The target is the DUF3024 domain-containing protein of Quatrionicoccus australiensis.

Target sequence: MTLPVLIRHLAQTKIEAYCNQRLPAHLPEQVRIDIEIDGDAVTLVESRPHFQHPERWSRLPVARFCFNPASNTWTLFRPHFGPHETWLPYPAKPERDLEKLISLLDTDQTGAFWG

Starting antibody Fv, numbered sequentially along each chain: VH: EVQLVQSGAEVKKPGASVKVSCKASGYNITEDEIYWVRQAPGQGLEWIGEIFILLDKINFNEKFKSRATLTVDTSTSTAYLELSSLRSEDTAVYYCARDQKPHYWGQGTLVTVSS VL: DIQMTQSPSSLSASVGDRVTITCKASQNVGNKLAWFQQKPGKAPKGLIYSADWLQSGVPSRFSGSGSGTDFTLTISSLQPEDFATYYCQQDGSSTYTFGQGTKVEIK

Every structure and binding outcome described here comes from computational prediction rather than measurement.

## Heavy Y27L

Heavy Tyr27 lies in CDR-H1, with unknown contacts because the starting design cannot be placed reliably on the target. Does the Y27L variant gain or lose predicted affinity?

Result: It loses predicted affinity, and the starting design remains the running best. The leucine variant cannot be placed reliably either, so no contact explains the loss.

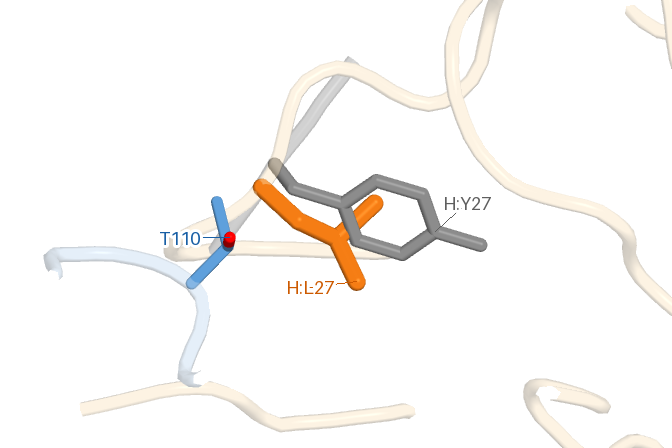
Heavy Y27L near target Thr110, with the old side chain gray, the new one orange and the target blue. Throughout, dashed lines are the polar contacts of just the one model drawn; the text goes by what most predictions agree on, which may be fewer bonds.

## Heavy E31Y/light G92A

Heavy Glu31 in CDR-H1 and light Gly92 in CDR-L3 likewise have no established contacts. Is the E31Y/G92A variant predicted to outperform the running best at binding?

Result: Yes, it is predicted to outperform, and both changes carry forward. A credible binding arrangement emerges. Heavy Tyr31 rests against target Pro91 and hydrogen-bonds through its backbone to target Arg78, while light Ala92 grazes target Pro83. Aromatic rings pair well with proline, which may help, but neither change can be credited alone.

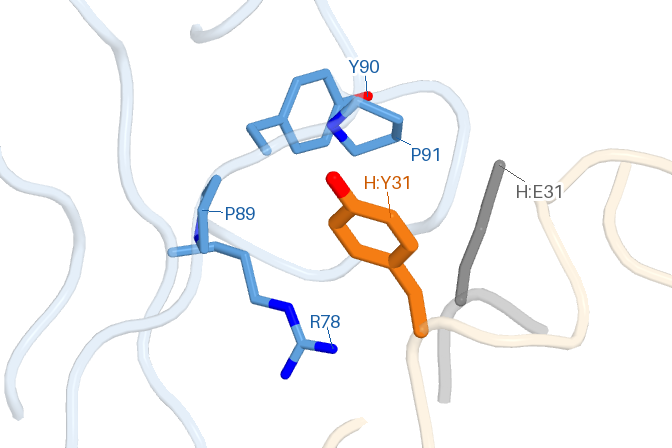
Heavy E31Y beside target Arg78, Pro89, Tyr90 and Pro91.

## Heavy Q100S/light W53Y

Heavy Gln100 in CDR-H3 lies against target His80 and Phe81, hydrogen-bonding to the histidine and to the phenylalanine's backbone. Light Trp53 in CDR-L2 covers target Glu46, Arg48, Ser58 and Leu60. If Q100S/W53Y were made, would predicted binding suffer?

Result: Yes, predicted binding would suffer, so the pair is dropped. The antibody's placement becomes uncertain again. Serine may be too short for glutamine's hydrogen bonds and tyrosine too small for tryptophan's patch, but their effects cannot be separated.

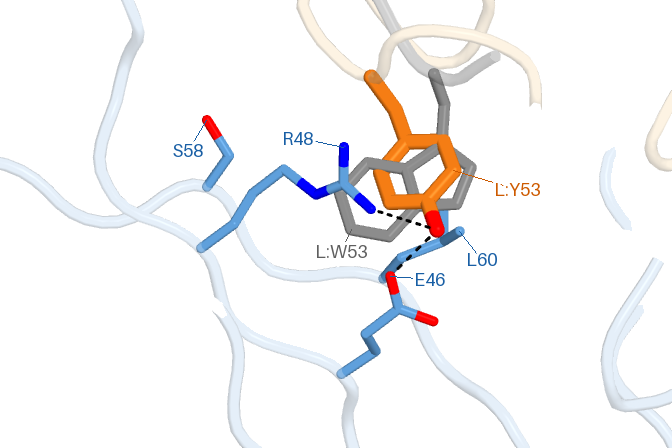
Light W53Y beside target Glu46, Arg48, Ser58 and Leu60.

## Light K32R

Light Lys32 in CDR-L1 touches target Gly82, hydrogen-bonds to its backbone and forms a salt bridge with target Glu85. Is the K32R variant a stronger predicted binder than the running best?

Result: No, it is predicted to be weaker, and lysine stays. Arginine keeps the Gly82 contacts but loses the salt bridge, and new hydrogen bonds from light Asp52 and Ser65 to target Ser58 and Gln52 do not compensate. Its broader charged tip may fit this loop less well.

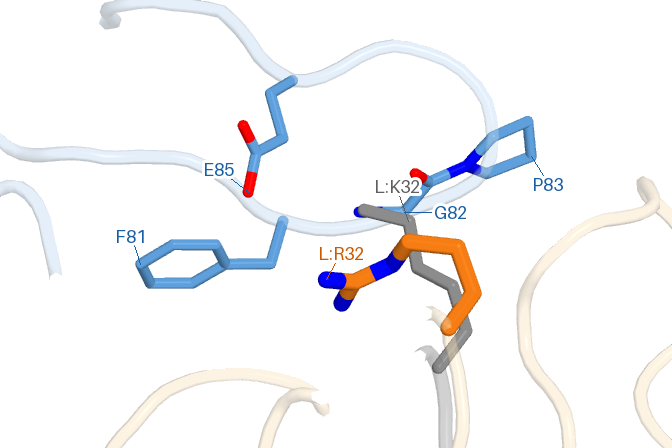
Light K32R beside target Phe81, Gly82, Pro83 and Glu85.

## Heavy D32Y

Heavy Asp32 in CDR-H1 forms a salt bridge with target Arg78. Does the D32Y variant gain or lose predicted affinity compared with the running best?

Result: It gains predicted affinity and becomes the running best. Tyrosine lies against target Arg78, Thr110 and Ala112 and hydrogen-bonds to Thr110. Other contacts shift, with heavy Lys101 gaining a hydrogen bond to the backbone of target Pro61 and some packing around target His80 disappearing. A ring spanning the strand and neighbouring loop seems to be worth more than the charge pair.

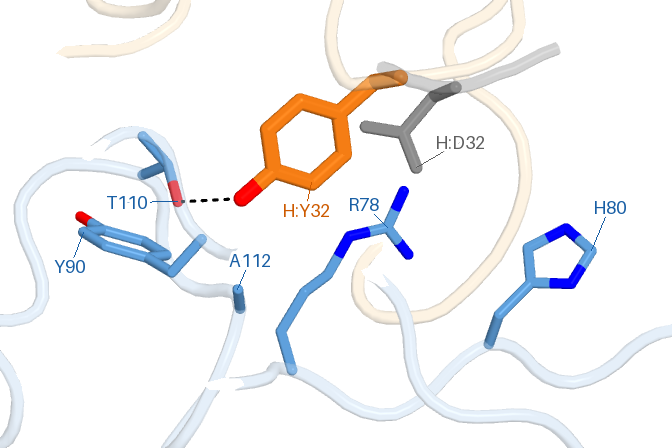
Heavy D32Y beside target Arg78, His80, Tyr90, Thr110 and Ala112.

## Heavy R98N

Heavy Arg98, at the base of CDR-H3, hydrogen-bonds to the backbone of target Thr110. Is the R98N variant predicted to outperform the running best?

Result: No, it is predicted to underperform by a wide margin and is discarded. The model no longer finds a dependable arrangement. Asparagine can donate hydrogen bonds, but probably lacks the reach needed here.

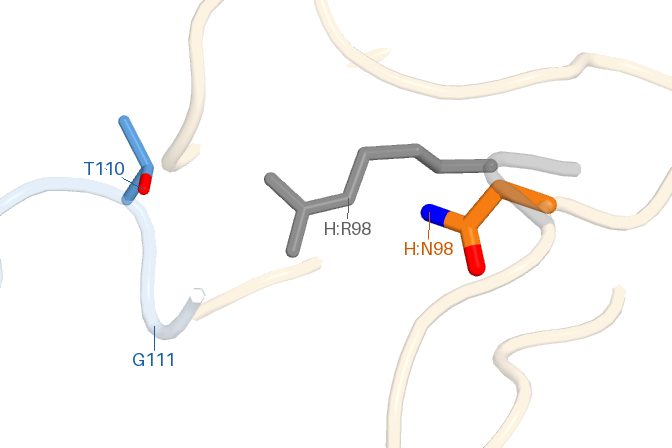
Heavy R98N near target Thr110 and Gly111.

## Heavy R98S

The running best still has heavy Arg98 bonded to the backbone of target Thr110. If R98S were made, would predicted binding suffer?

Result: Yes, predicted binding would suffer badly, and arginine stays. The placement is again unreliable. Both replacements are short and neutral, suggesting that arginine's length or charge matters, either for reaching the target or for supporting CDR-H3.

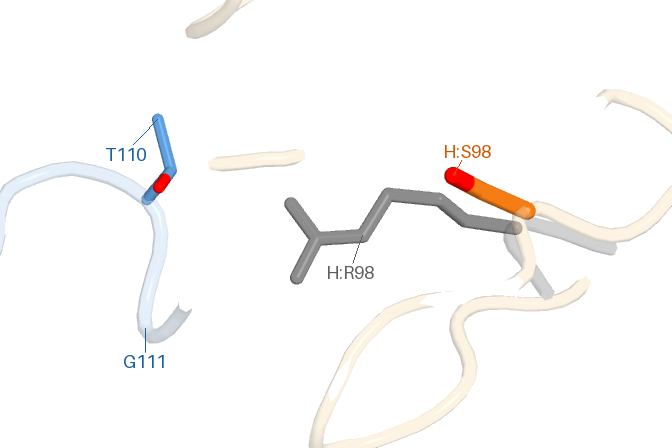
Heavy R98S near target Thr110 and Gly111.

## Heavy Y31L

Heavy Tyr31 rests on target Pro91, and its backbone hydrogen-bonds to target Arg78. Is the Y31L variant a stronger predicted binder than the running best?

Result: No, it is predicted to be weaker, so tyrosine is retained. Leucine keeps both interactions. Heavy Phe52 regains target His80, but heavy Leu54 leaves target Pro89 and light Asp52 loses its hydrogen bond to target Ser58. A flat ring may sit on proline better than a branched side chain.

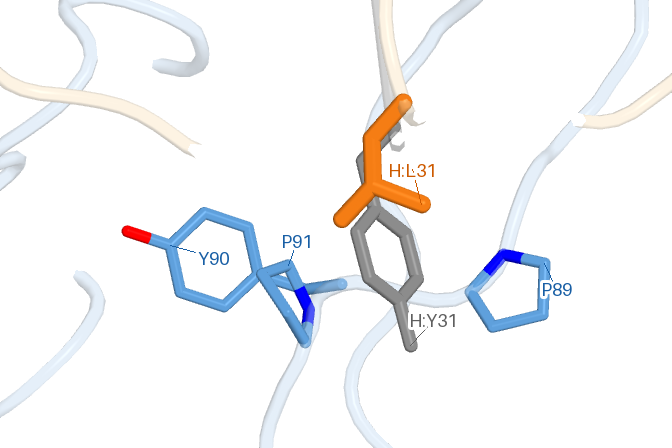
Heavy Y31L beside target Pro89, Tyr90 and Pro91.

## Light S56E

Light Ser56 in CDR-L2 touches target Gly115, the end of the sequence shown. Does the S56E variant gain or lose predicted affinity?

Result: Neither; predicted affinity is about conserved, and serine stays. Glutamate makes the same contact and finds no charged partner, so its extra length probably extends into solvent.

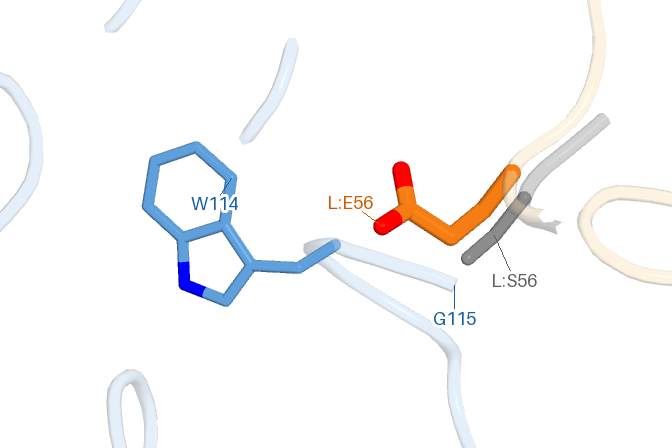
Light S56E near target Trp114 and Gly115.

## Light W53Q/A92I

Light Trp53 now spreads over target Glu46, Ser47, Arg48, Ser58, Arg59 and Leu60, while light Ala92 only brushes target Pro83. Is the W53Q/A92I variant predicted to outperform the running best?

Result: No, it is predicted to underperform, and neither change is kept. Light Gln53 hydrogen-bonds to target Ser58 and touches Leu60, and light Ile92 still only brushes Pro83. Contacts appear at target Phe81 and His84, but heavy Lys101 loses target Leu60 and Pro61. Losing tryptophan's broad cover is a plausible cause, though isoleucine may contribute.

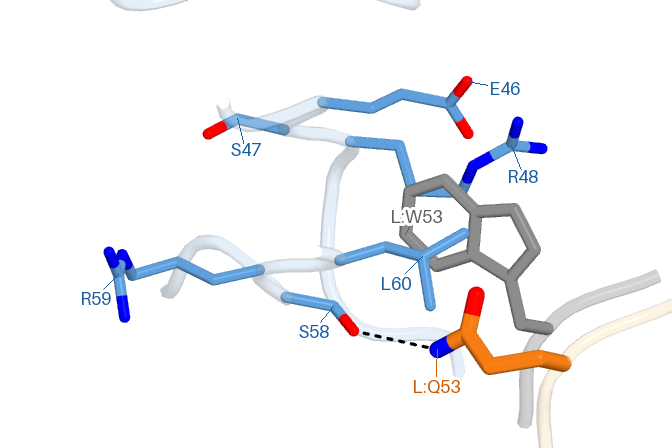
Light W53Q beside target Glu46, Ser47, Arg48, Ser58, Arg59 and Leu60.

## Light Y49R

Light Tyr49, a framework residue just before CDR-L2, lies against target Leu60. If Y49R were made, would predicted binding suffer?

Result: No, predicted binding would actually improve, making this the running best. Arginine keeps Leu60 and also reaches target Phe81, while heavy Phe52 regains target His80. The long, flexible side chain probably bridges the two hydrophobic residues, and its positive charge may suit the aromatic ring.

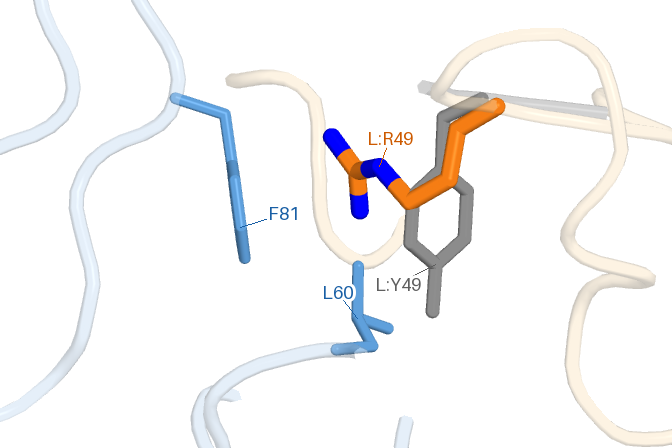
Light Y49R beside target Leu60 and Phe81.

## Heavy Y32R

Heavy Tyr32 contacts target Arg78, Thr110 and Ala112, with a hydrogen bond to Thr110. Is the Y32R variant a stronger predicted binder than the running best?

Result: No, it is predicted to be far weaker, and tyrosine stays. Arginine trades those contacts for a hydrogen bond to the backbone of target Gly111. Neighbouring residues rearrange around target Thr110, and heavy Glu33 loses its hydrogen bond to target His80. Repulsion from target Arg78 is a likely cause, along with the missing ring.

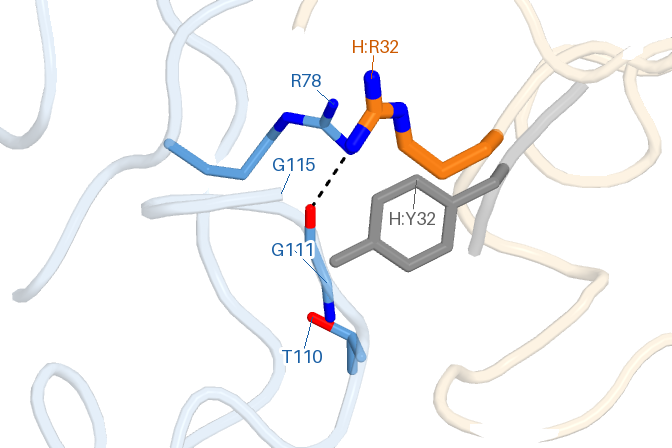
Heavy Y32R near target Arg78, Thr110, Gly111 and Gly115, with the old binder laid onto the new pose.

## Heavy Q100L

In the running best, heavy Gln100 simply rests against target Phe81. Does the Q100L variant gain or lose predicted affinity?

Result: Neither; predicted affinity barely moves, and glutamine stays. Leucine touches target Ala112 instead. Heavy Glu33 gains a salt bridge with target Arg78, while heavy Pro102 loses target Gly111, and these exchanges appear to cancel.

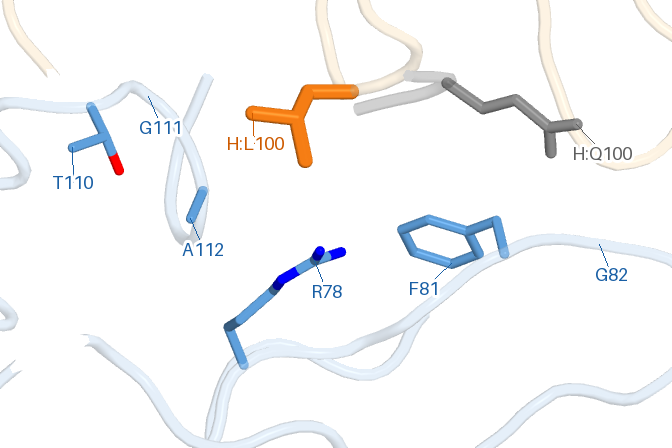
Heavy Q100L among target Arg78, Phe81, Gly82, Thr110, Gly111 and Ala112.

## Heavy E33V

Heavy Glu33 in CDR-H1 hydrogen-bonds to target His80. Is the E33V variant predicted to outperform the running best?

Result: No, it is predicted to underperform severely and is discarded. Valine hardly reaches the histidine and has no polar group to offer it, which suggests that glutamate's hydrogen bond is an important anchor.

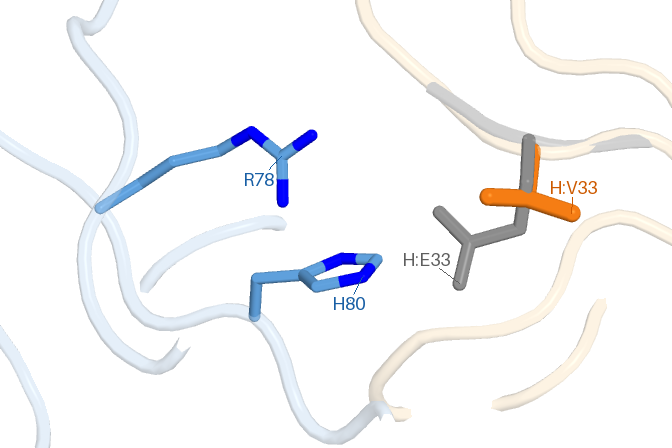
Heavy E33V beside target Arg78 and His80.

## Light L54V

Light Leu54 in CDR-L2 hydrogen-bonds through its backbone to target Arg48. If L54V were made, would predicted binding suffer?

Result: No, predicted binding would hold roughly steady, and leucine stays. Valine makes the same bond, probably because a backbone interaction depends little on the side chain.

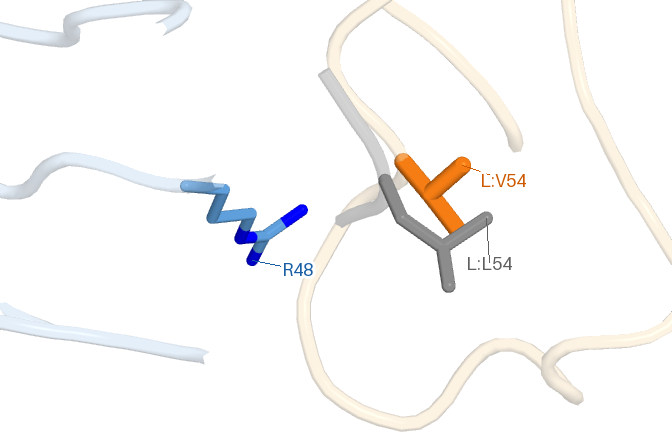
Light L54V beside target Arg48.

## Heavy D99L

Heavy Asp99 in CDR-H3 forms a salt bridge with target Arg78. Is the D99L variant a stronger predicted binder than the running best?

Result: Yes, it is predicted to be stronger, and the change is kept. Leucine itself makes no lasting target contact. Heavy Gln100 regains its packing and hydrogen bond with target His80, and heavy Lys101 reaches target Gly115, while heavy Tyr27 and Tyr32 let go of target Thr110. The benefit seems indirect, perhaps from CDR-H3 settling differently or from no longer burying a charge.

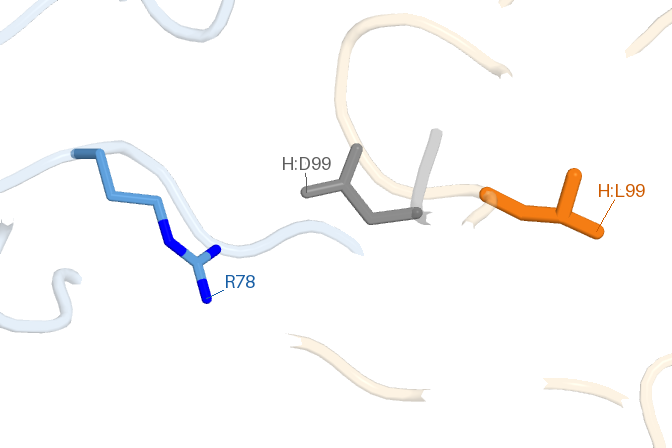
Heavy D99L near target Arg78.

## What this target wants from a binder

The best design overall carries heavy E31Y/D32Y/D99L and light Y49R/G92A. It has a confidently modelled interface and is predicted to bind far better than the start.

Final sequence: VH: EVQLVQSGAEVKKPGASVKVSCKASGYNITYYEIYWVRQAPGQGLEWIGEIFILLDKINFNEKFKSRATLTVDTSTSTAYLELSSLRSEDTAVYYCARLQKPHYWGQGTLVTVSS VL: DIQMTQSPSSLSASVGDRVTITCKASQNVGNKLAWFQQKPGKAPKGLIRSADWLQSGVPSRFSGSGSGTDFTLTISSLQPEDFATYYCQQDASSTYTFGQGTKVEIK

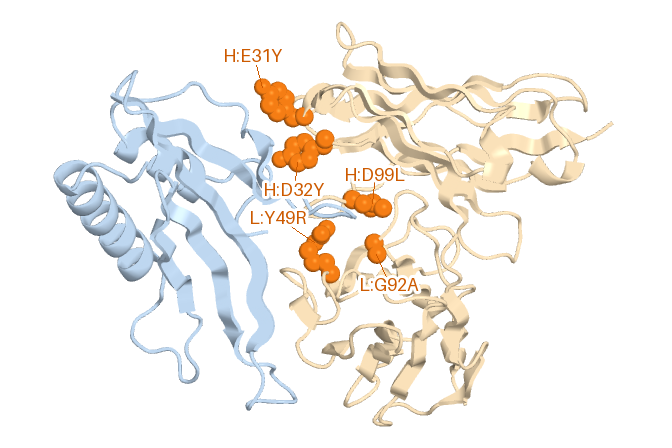
The whole final complex, with the target pale blue, the binder pale orange and the side chains that differ from the start as orange spheres.

The predictions favor aromatic rings at heavy 31 and 32, against target Pro89, Pro91 and Arg78, and a hydrogen-bonding glutamate at heavy 33 for target His80. In CDR-H3 they favor leucine over aspartate at heavy 99 and arginine at heavy 98, although that arginine shows no direct target contact in the final model. Heavy Gln100 and Lys101 engage the surface around target Phe81.

On the light chain, they favor lysine at 32 beside the target's Gly82 to Glu85 loop and arginine at 49 across target Leu60 and Phe81. Tryptophan at 53 appears to suit the strands around target Arg48 and Leu60, though it is only replaced alongside other changes. Light 54, light 56 and heavy 100 tolerate the replacements tried.

The predictions argue against short neutral residues at heavy 98, valine at heavy 33, leucine at heavy 31, and arginine at heavy 32 or light 32. They also caution against prizing a salt bridge for its own sake, since both aspartates paired with target Arg78 give way to larger, uncharged side chains with a gain in predicted binding.